Interviewer: The target is a polyketide cyclase from Ectothiorhodospiraceae: MVKTSATAMIRRPTPVVFSFVVDDFVHNYPRWSPEVKSLKPLSEGPLVKGWRGRQMRVDQGRRTTTDFEVVALEPHEHIGFQGVKDPYYIDFWFTAEGDGITRLTFRFELGQLGLAFRPFEKLITHAVQTGVDRVARNLKQLVESETPDPARAPSGEQ

The starting antibody Fv, numbered sequentially along each chain, is: VH: EVQLVESGAEVKKPGSSVKVSCKASGGSFRNFAISWVRQAPGQGLEWMGRIIIIVNLARYAQKFQGRVTITADESTSTAYMELSSLRSEDTAVYYCARVDFTQTPAGLQYWGQGTTVTVSS VL: QSALTQPASVSGSLGQSVTISCTGTSSDVGGEYGVSWYQQHPGKAPNLMIYDTNPPSGVSNRFSGSKSGNTASLTISGLQAEDEADYYCSSIDSNANYVFGGGTKLTVL

The predicted pose of the binder on its target:
Amino acid sequence: MVKTSATAMIRRPTPVVFSFVVDDFVHNYPRWSPEVKSLKPLSEGPLVKGWRGRQMRVDQGRRTTTDFEVVALEPHEHIGFQGVKDPYYIDFWFTAEGDGITRLTFRFELGQLGLAFRPFEKLITHAVQTGVDRVARNLKQLVESETPDPARAPSGEQ
Amino acid sequence: EVQLVESGAEVKKPGSSVKVSCKASGGSFRNFAISWVRQAPGQGLEWMGRIIIIVNLARYAQKFQGRVTITADESTSTAYMELSSLRSEDTAVYYCARVDFTQTPAGLQYWGQGTTVTVSS
Amino acid sequence: QSALTQPASVSGSLGQSVTISCTGTSSDVGGEYGVSWYQQHPGKAPNLMIYDTNPPSGVSNRFSGSKSGNTASLTISGLQAEDEADYYCSSIDSNANYVFGGGTKLTVL
């Protein structure tokens, strides 16, 4: 089993960060993960448990199309996704740190495939961790540049 | 039955590139790792690299780093190996071989028939 | 050059046993994953004969593998004419890269 995670400290309150990731998911996911070239809702309405999406990704010249489902949703605290036909799990955890700061934890897991997978787990974990770290950094940059923070001075003070 | 079918023989000039295909059948393509192994005339087997389909992860032997690109297309269950800046010593038979992560140990149990690439001036 | 060392040739008589050695390092043959052995007849693709100690389904139990330290061995018992071929060992190293031996020509006398 491949287990990876990264954490980002985002200078915005948890409702703001959660709304960017969850409420605006269809718009924002391709922006923190540029490999996503097409994202289509398969369910109507906002993200709720059971909501499904279809993504087309291009990773290093390889085109794939996969379906995924929301399997957990706790407002302002957590959203979890699972691949419909693929053995992966994705989680976003939102923890208030005070002073209008959110600790975002992004977790990716790839489930066990079989005994032939074992020699490759460490290699895959290392490669996937690099991508997971980038997601956390992209989310911090996007949220902080694109959402208001009335508790902080306008840009230009540095 | 499980099969790996490679594209036909190629004759290439030095300095050019070659792209060999490997169409897989049997099992679920996304659960495969596809390796490329070459064999020059009268020589041994030489591992070139591998793509792990489910995570789109290609890794290359040091000798080929910078000249080889391994890719895959899930819609056609086909892997590709492209070798650039060809030289006469790249004349070889190029095999694809696979591991199915759900069924077998990491040994390369299934092989393509081989693609002969001849590089001549 | 190959990373794994095999003798260039071995020979044995019909019905006898032969052993082919494969020596590597602690990062490949001596690592935690099994050594594979491949048989190749002229003009044909290699065929997996052994992963670790035992043949896969459909391969004769006359073929067996063993490993001690950084050296693996392929043993073929009850030699038959069709066993005359080239034999390659292979290992997965600590970076999950395959490493092949230089090959051994088996002649059946």

Designer: All structures and binding outcomes here are computed predictions, not laboratory measurements.

Interviewer: The first mutant combines VH I52Y, VH D100W and VL Y98W. VH Ile52 rests against target Phe120 and Ile124, while the other two graze target Ala116 and Phe120, respectively. Would this help or hurt the interaction?

Designer: It is predicted to hurt badly, and no reliable pose emerges. Three larger side chains may crowd the interface, but none can be singled out.

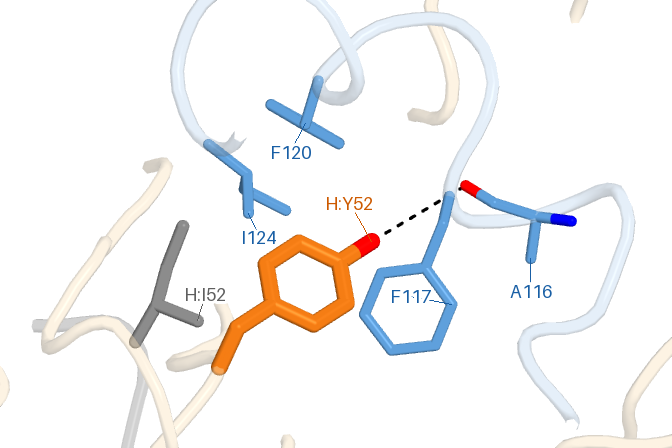
VH I52Y is shown with the old side chain gray, the new one orange, and target residues including Phe120 and Ile124 blue. Only one of the repeated predictions is pictured each time, with dashes for its possible hydrogen bonds; the discussion ignores those that don't recur across predictions.

Interviewer: VH Phe101, in CDR-H3, hydrogen-bonds backbone to backbone with target Gly114 and contacts Ala116, Phe117 and Phe120. Would F101L make the binder better?

Designer: Probably not; predicted binding looks unchanged, so phenylalanine stays. Leucine keeps the backbone bond and the target Phe120 contact, suggesting that the ring is dispensable.

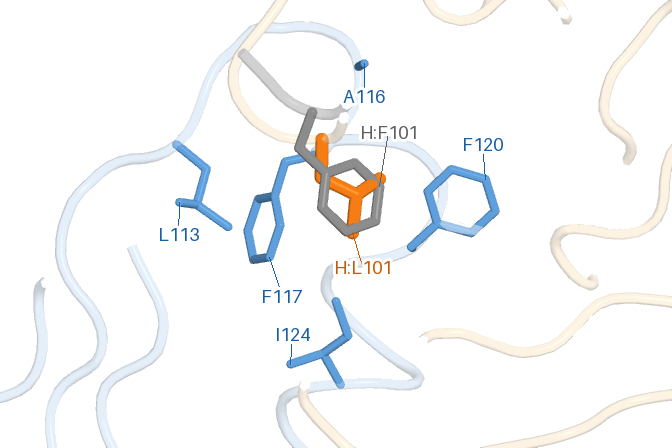
VH F101L is shown beside target Ala116, Phe117 and Phe120.

Interviewer: VH Ile53 makes a backbone hydrogen bond to target Arg62, and VL Asn95 brushes target Leu123. Which binds more tightly, a mutant with VH I53Q and VL N95Y or the starting design?

Designer: The starting design, by prediction. The mutant cannot be placed with confidence, so its contacts offer no explanation.

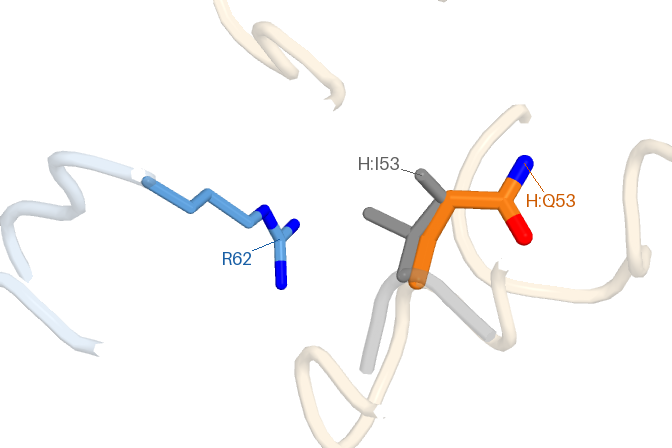
VH I53Q is shown with target Arg62.

Interviewer: VH Ile54, in CDR-H2, lies against target Pro87, Leu110 and Leu113. Is the I54L mutant a poorer binder?

Designer: No, it is predicted to bind better, and becomes the best design so far. Leucine retains only Leu110 of those target contacts, but its backbone hydrogen-bonds to target Arg62. Moving the side chain's branch outward may let the backbone settle more favorably.

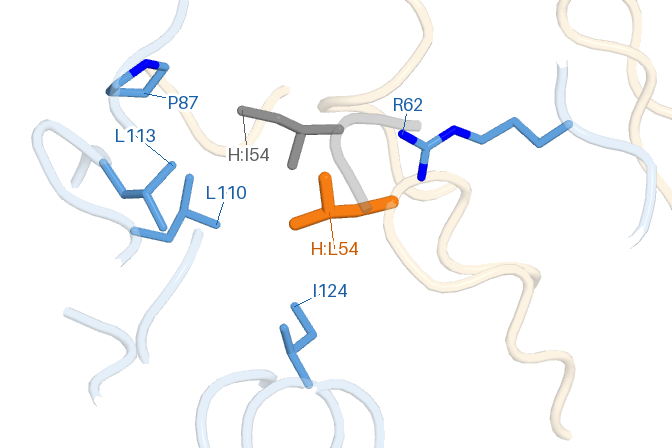
VH I54L is shown with target Arg62, Pro87, Leu110 and Leu113.

Interviewer: Now add VH Q103E, VH A106P and VL Y98W. VH Gln103 shares a backbone hydrogen bond with target Ala116, which VH Ala106 also touches, and VL Tyr98 meets target Phe120. Stronger or weaker?

Designer: Stronger in the prediction, so all three carry forward. Both VH contacts persist, while VL Trp98 has no consistent target contact. Target Phe120 gains VL Ile92 and loses VH Arg50. Proline may stiffen CDR-H3, though the credit belongs to the combination.

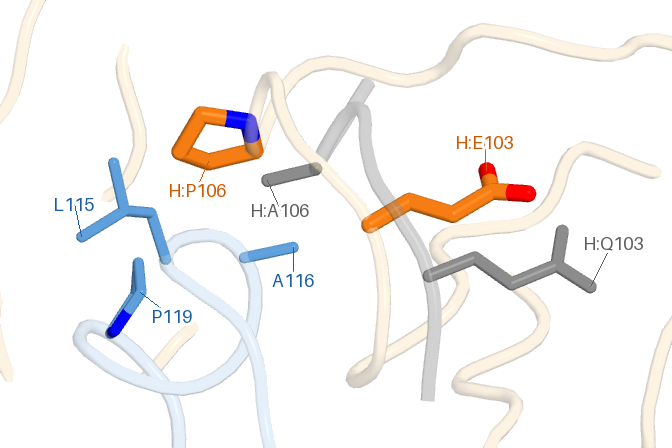
VH A106P and Q103E are shown near target Leu115, Ala116 and Pro119.

Interviewer: VH Thr104 touches target Leu115, VH Pro106 target Ala116, and VL Ile92 target Pro119 and Phe120. Would VH T104I, VH P106W and VL I92V together help or hurt?

Designer: Hurt, by a large predicted margin, with no dependable pose. Exchanging proline for bulky tryptophan could disturb the loop, but either other mutation might contribute.

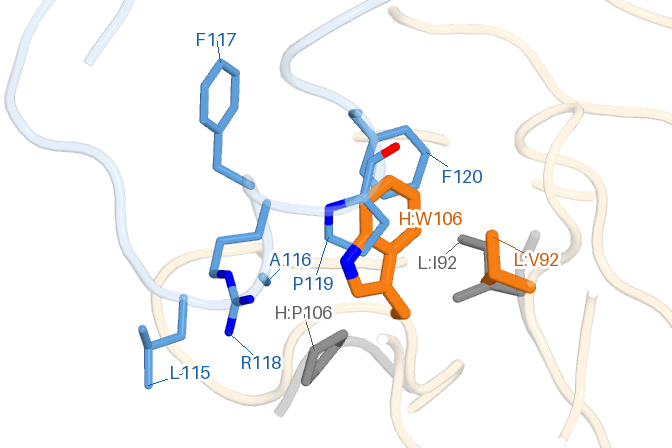
VH P106W and VL I92V are overlaid on the earlier design's pose, beside target Ala116, Pro119 and Phe120.

Interviewer: VH Arg30 forms a salt bridge with target Asp86, VL Asn95 skims target Leu123, and VL Ala96 sits against target Phe120. Would VH R30Q with VL N95D and A96W improve the binder?

Designer: Probably not; it is predicted to be far worse, and its placement is uncertain. Losing the salt bridge or forcing tryptophan into alanine's space could each be costly.

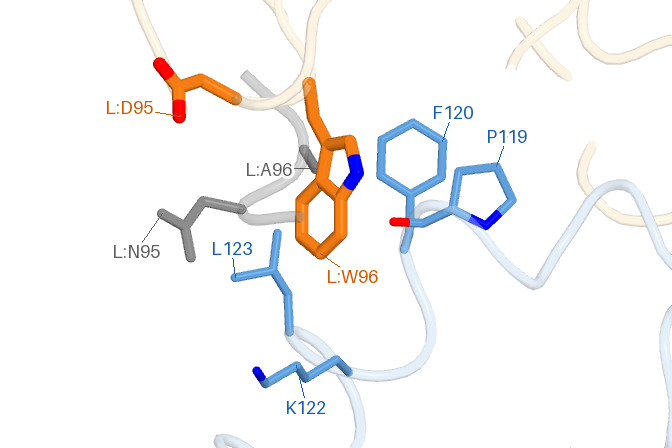
VL A96W and N95D are shown near target Phe120, Lys122 and Leu123.

Interviewer: VH F101L returns, with VH P105I. Phe101 now contacts target Phe117, Phe120 and Ile124 and bonds to Gly114, while VH Pro105 only grazes target Ala116. Which binds more tightly, this mutant or the best design so far?

Designer: The mutant is predicted to, and both mutations stay. Leucine holds target Gly114 and Phe120, and that phenylalanine regains VH Arg50 while losing VL Ile92. F101L alone looks neutral in the starting design, which points toward P105I or the changed background. Isoleucine still hardly reaches target Ala116, so its contacts don't explain the gain.

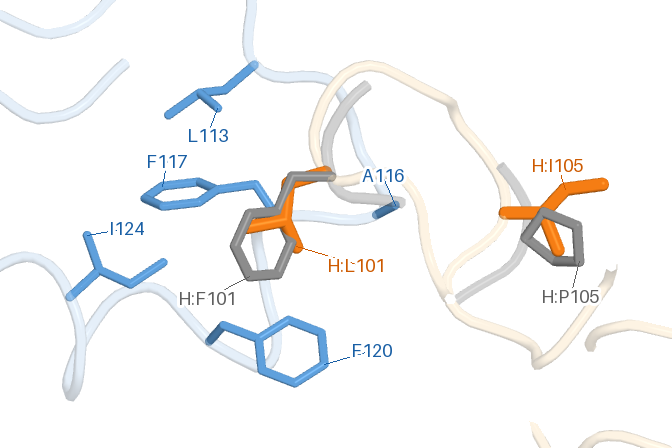
VH F101L and P105I are shown with target Ala116, Phe117 and Phe120.

Interviewer: Next are VH L54Q and P106K. The leucine touches target Leu110 and bonds through its backbone to Arg62; the proline lies on target Ala116 and Pro119. A stronger binder or a weaker one?

Designer: A much weaker one, as modelled. Glutamine still meets target Leu110 but loses the hydrogen bond, and lysine contacts target Leu115 and Ala116, leaving Pro119. Both bring polar groups to greasy surfaces, a plausible penalty.

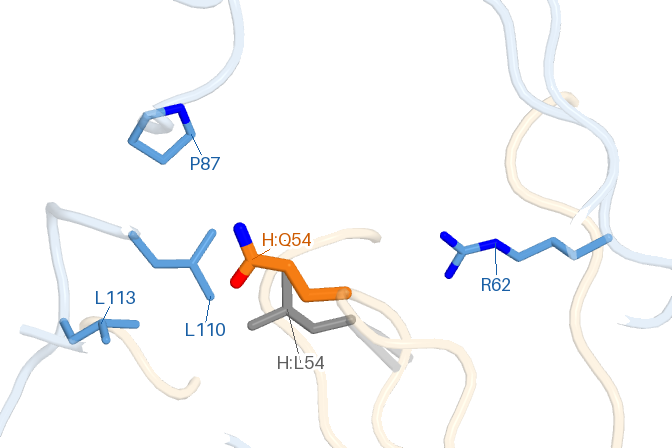
VH L54Q is shown beside target Arg62 and Leu110.

Interviewer: VH Asn31, in CDR-H1, has no stable target contact, and VH Val55 touches target Ile124 and Ala127. Would VH N31F with V55I help or hurt?

Designer: Help, the prediction says, and both are kept. Phenylalanine reaches target Pro87, Leu110 and Leu113, and isoleucine preserves valine's contacts. VH Leu54 gains target Ile124, although VH Arg50 leaves target Phe120 and VH Ile53 loses its backbone bond. Covering more hydrophobic surface probably outweighs those losses, but neither mutation is tested alone.

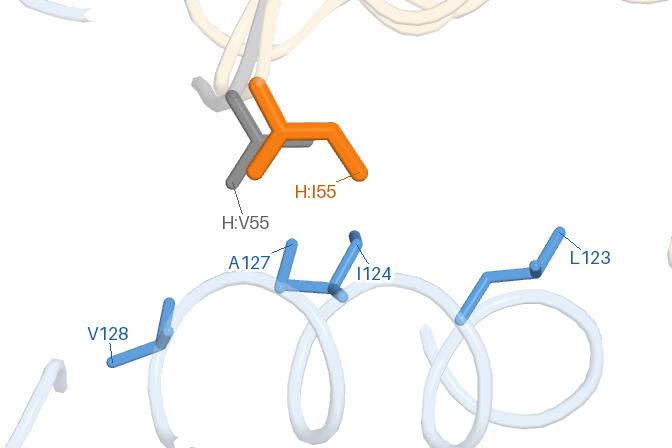
VH V55I is shown near target Ile124 and Ala127.

Interviewer: Consider VH R50I, VH L101V and VL Y33W. The arginine brushes target Leu123, the leucine holds target Gly114 and Phe120, and the tyrosine lies against target Arg118 and Pro119, hydrogen-bonding to the former's backbone. Is this a poorer binder?

Designer: Yes, far poorer by prediction, without a trustworthy pose. Tryptophan lacks tyrosine's hydroxyl and valine has less reach than leucine, but the cause remains unresolved.

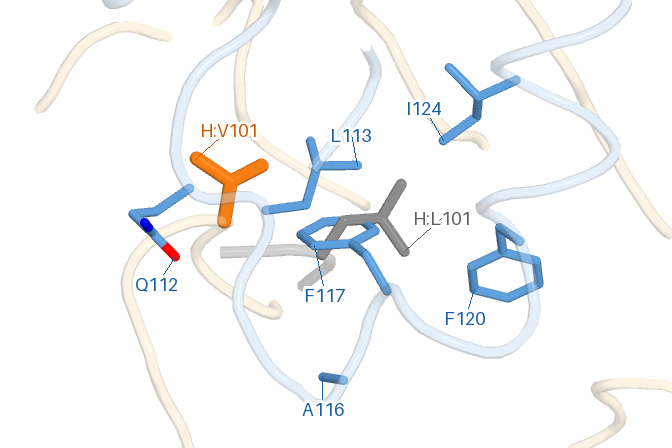
VH L101V is shown with target Phe117 and Phe120.

Interviewer: VH Phe31 covers target Pro87, Leu110 and Leu113, and VH Glu103 pairs its backbone with target Leu115 and Ala116. With VH F31R and E103Q, is binding stronger or weaker?

Designer: It is expected to be weaker. Glutamine keeps the backbone bonds, while arginine retains target Pro87 and Leu110 but loses Leu113. A charge on that nonpolar patch seems the likelier problem.

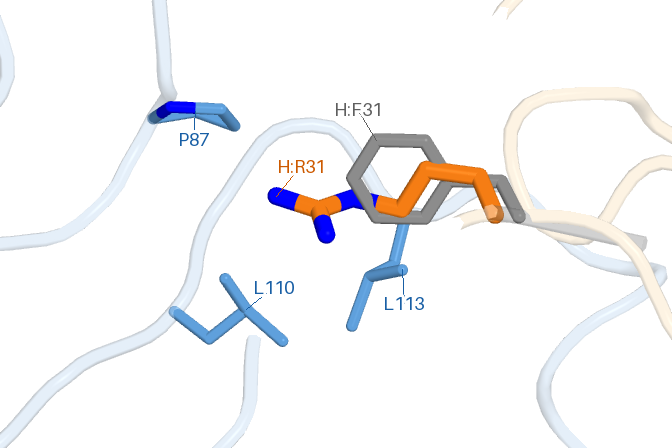
VH F31R is shown beside target Pro87, Leu110 and Leu113.

Interviewer: Take VH L101K with VL N95S. The leucine bonds to target Gly114 and touches Phe120, and the asparagine grazes target Leu123. Help or hurt?

Designer: Hurt, and severely in the prediction. Lysine keeps the backbone bond but trades target Phe120 for Leu113 and Phe117; serine makes no lasting contact. VH Phe31, Leu54 and Pro106 each lose some packing, despite gains elsewhere. Accommodating a charge among hydrophobic residues may shift the interface.

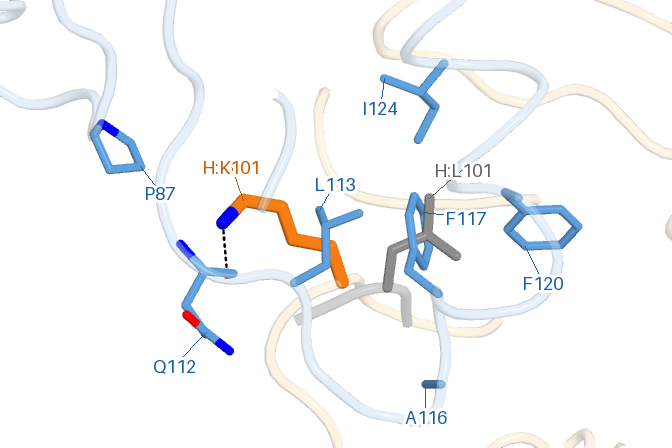
VH L101K is shown among target Leu113, Phe117 and Phe120.

Interviewer: VH Ile52 contacts target Phe120 and Ile124, and VH Glu103 has its backbone bonds to target Leu115 and Ala116. Would VH I52P with E103R make a better binder?

Designer: Probably not; predicted binding is worse. Arginine preserves those bonds, but proline keeps only target Phe120, and VH Leu54 also loses target Ile124. New contacts elsewhere apparently fail to make up for that thinner packing.

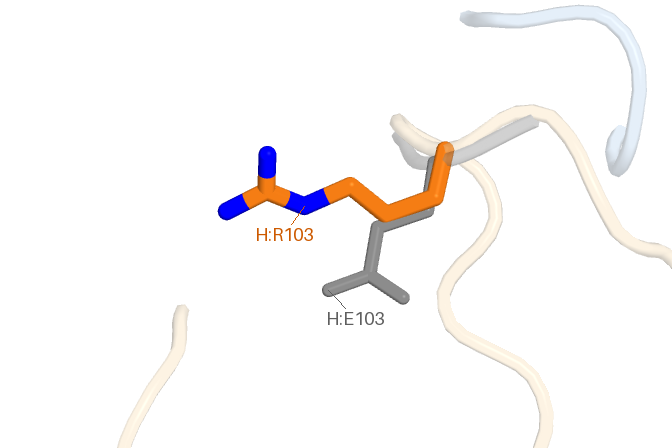
VH E103R is shown with no target residue near enough to draw.

Interviewer: VH Ile55 rests on target Ile124 and Ala127, and VH Asn56 hydrogen-bonds to the backbone of target Gln60. Which binds more tightly, VH I55F with N56D or the best design so far?

Designer: The best design so far, by a wide predicted margin. Phenylalanine contacts target Leu110, Ile124 and Val128, while VH Leu54 loses target Ile124. Aspartate loses the hydrogen bond and only skims target Asp59, Gln60 and Arg62. The ring may displace its neighbor, and aspartate lacks asparagine's side-chain hydrogen-bond donor.

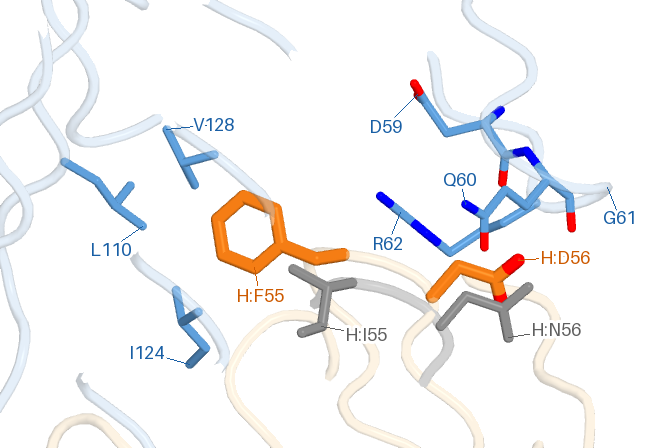
VH I55F and N56D are shown with target Asp59, Gln60, Leu110, Ile124 and Val128.

Interviewer: Which design is best overall?

Designer: The one carrying VH N31F, I54L, V55I, F101L, Q103E, P105I and A106P with VL Y98W, predicted to bind far better than the start and with a confident interface: VH: EVQLVESGAEVKKPGSSVKVSCKASGGSFRFFAISWVRQAPGQGLEWMGRIIILINLARYAQKFQGRVTITADESTSTAYMELSSLRSEDTAVYYCARVDLTETIPGLQYWGQGTTVTVSS VL: QSALTQPASVSGSLGQSVTISCTGTSSDVGGEYGVSWYQQHPGKAPNLMIYDTNPPSGVSNRFSGSKSGNTASLTISGLQAEDEADYYCSSIDSNANWVFGGGTKLTVL

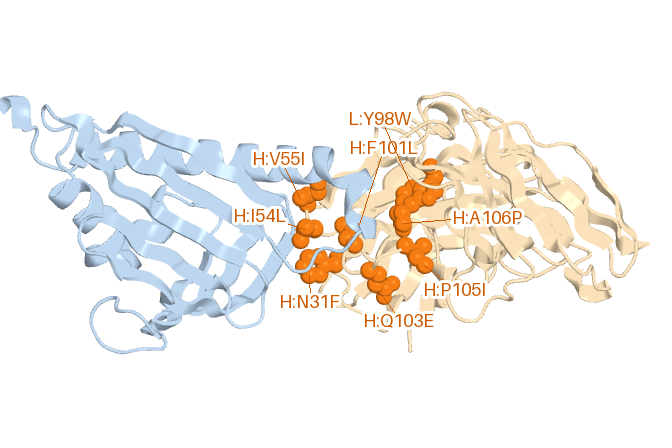
The final complex is shown with the target pale blue, the binder pale orange and the mutated side chains as orange spheres.

Interviewer: What does this target want from a binder?

Designer: The predictions favor closely fitted hydrophobic side chains. That means an aromatic at VH 31 over target Pro87, Leu110 and Leu113, and aliphatic residues at VH 52, 54, 55 and 101 across target Leu110, Phe120, Ile124 and Ala127. CDR-H3 pairs its backbone with target Gly114 through Ala116, with compact VH Pro106 alongside.

Around that core, the favored design keeps salt bridges from VH Arg30, VH Glu74 and VL Glu32 to target Asp86, Arg62 and Arg118, respectively, plus hydrogen bonds from VH Asn56 and VL Tyr33 to the target's backbone.

The predictions disfavor polar or charged residues at VH 31, 54, 101 and 106, proline at VH 52, and large aromatics at VH 52, 55 and 106 or VL 96. Those warnings come from combined mutations, so each is an inference.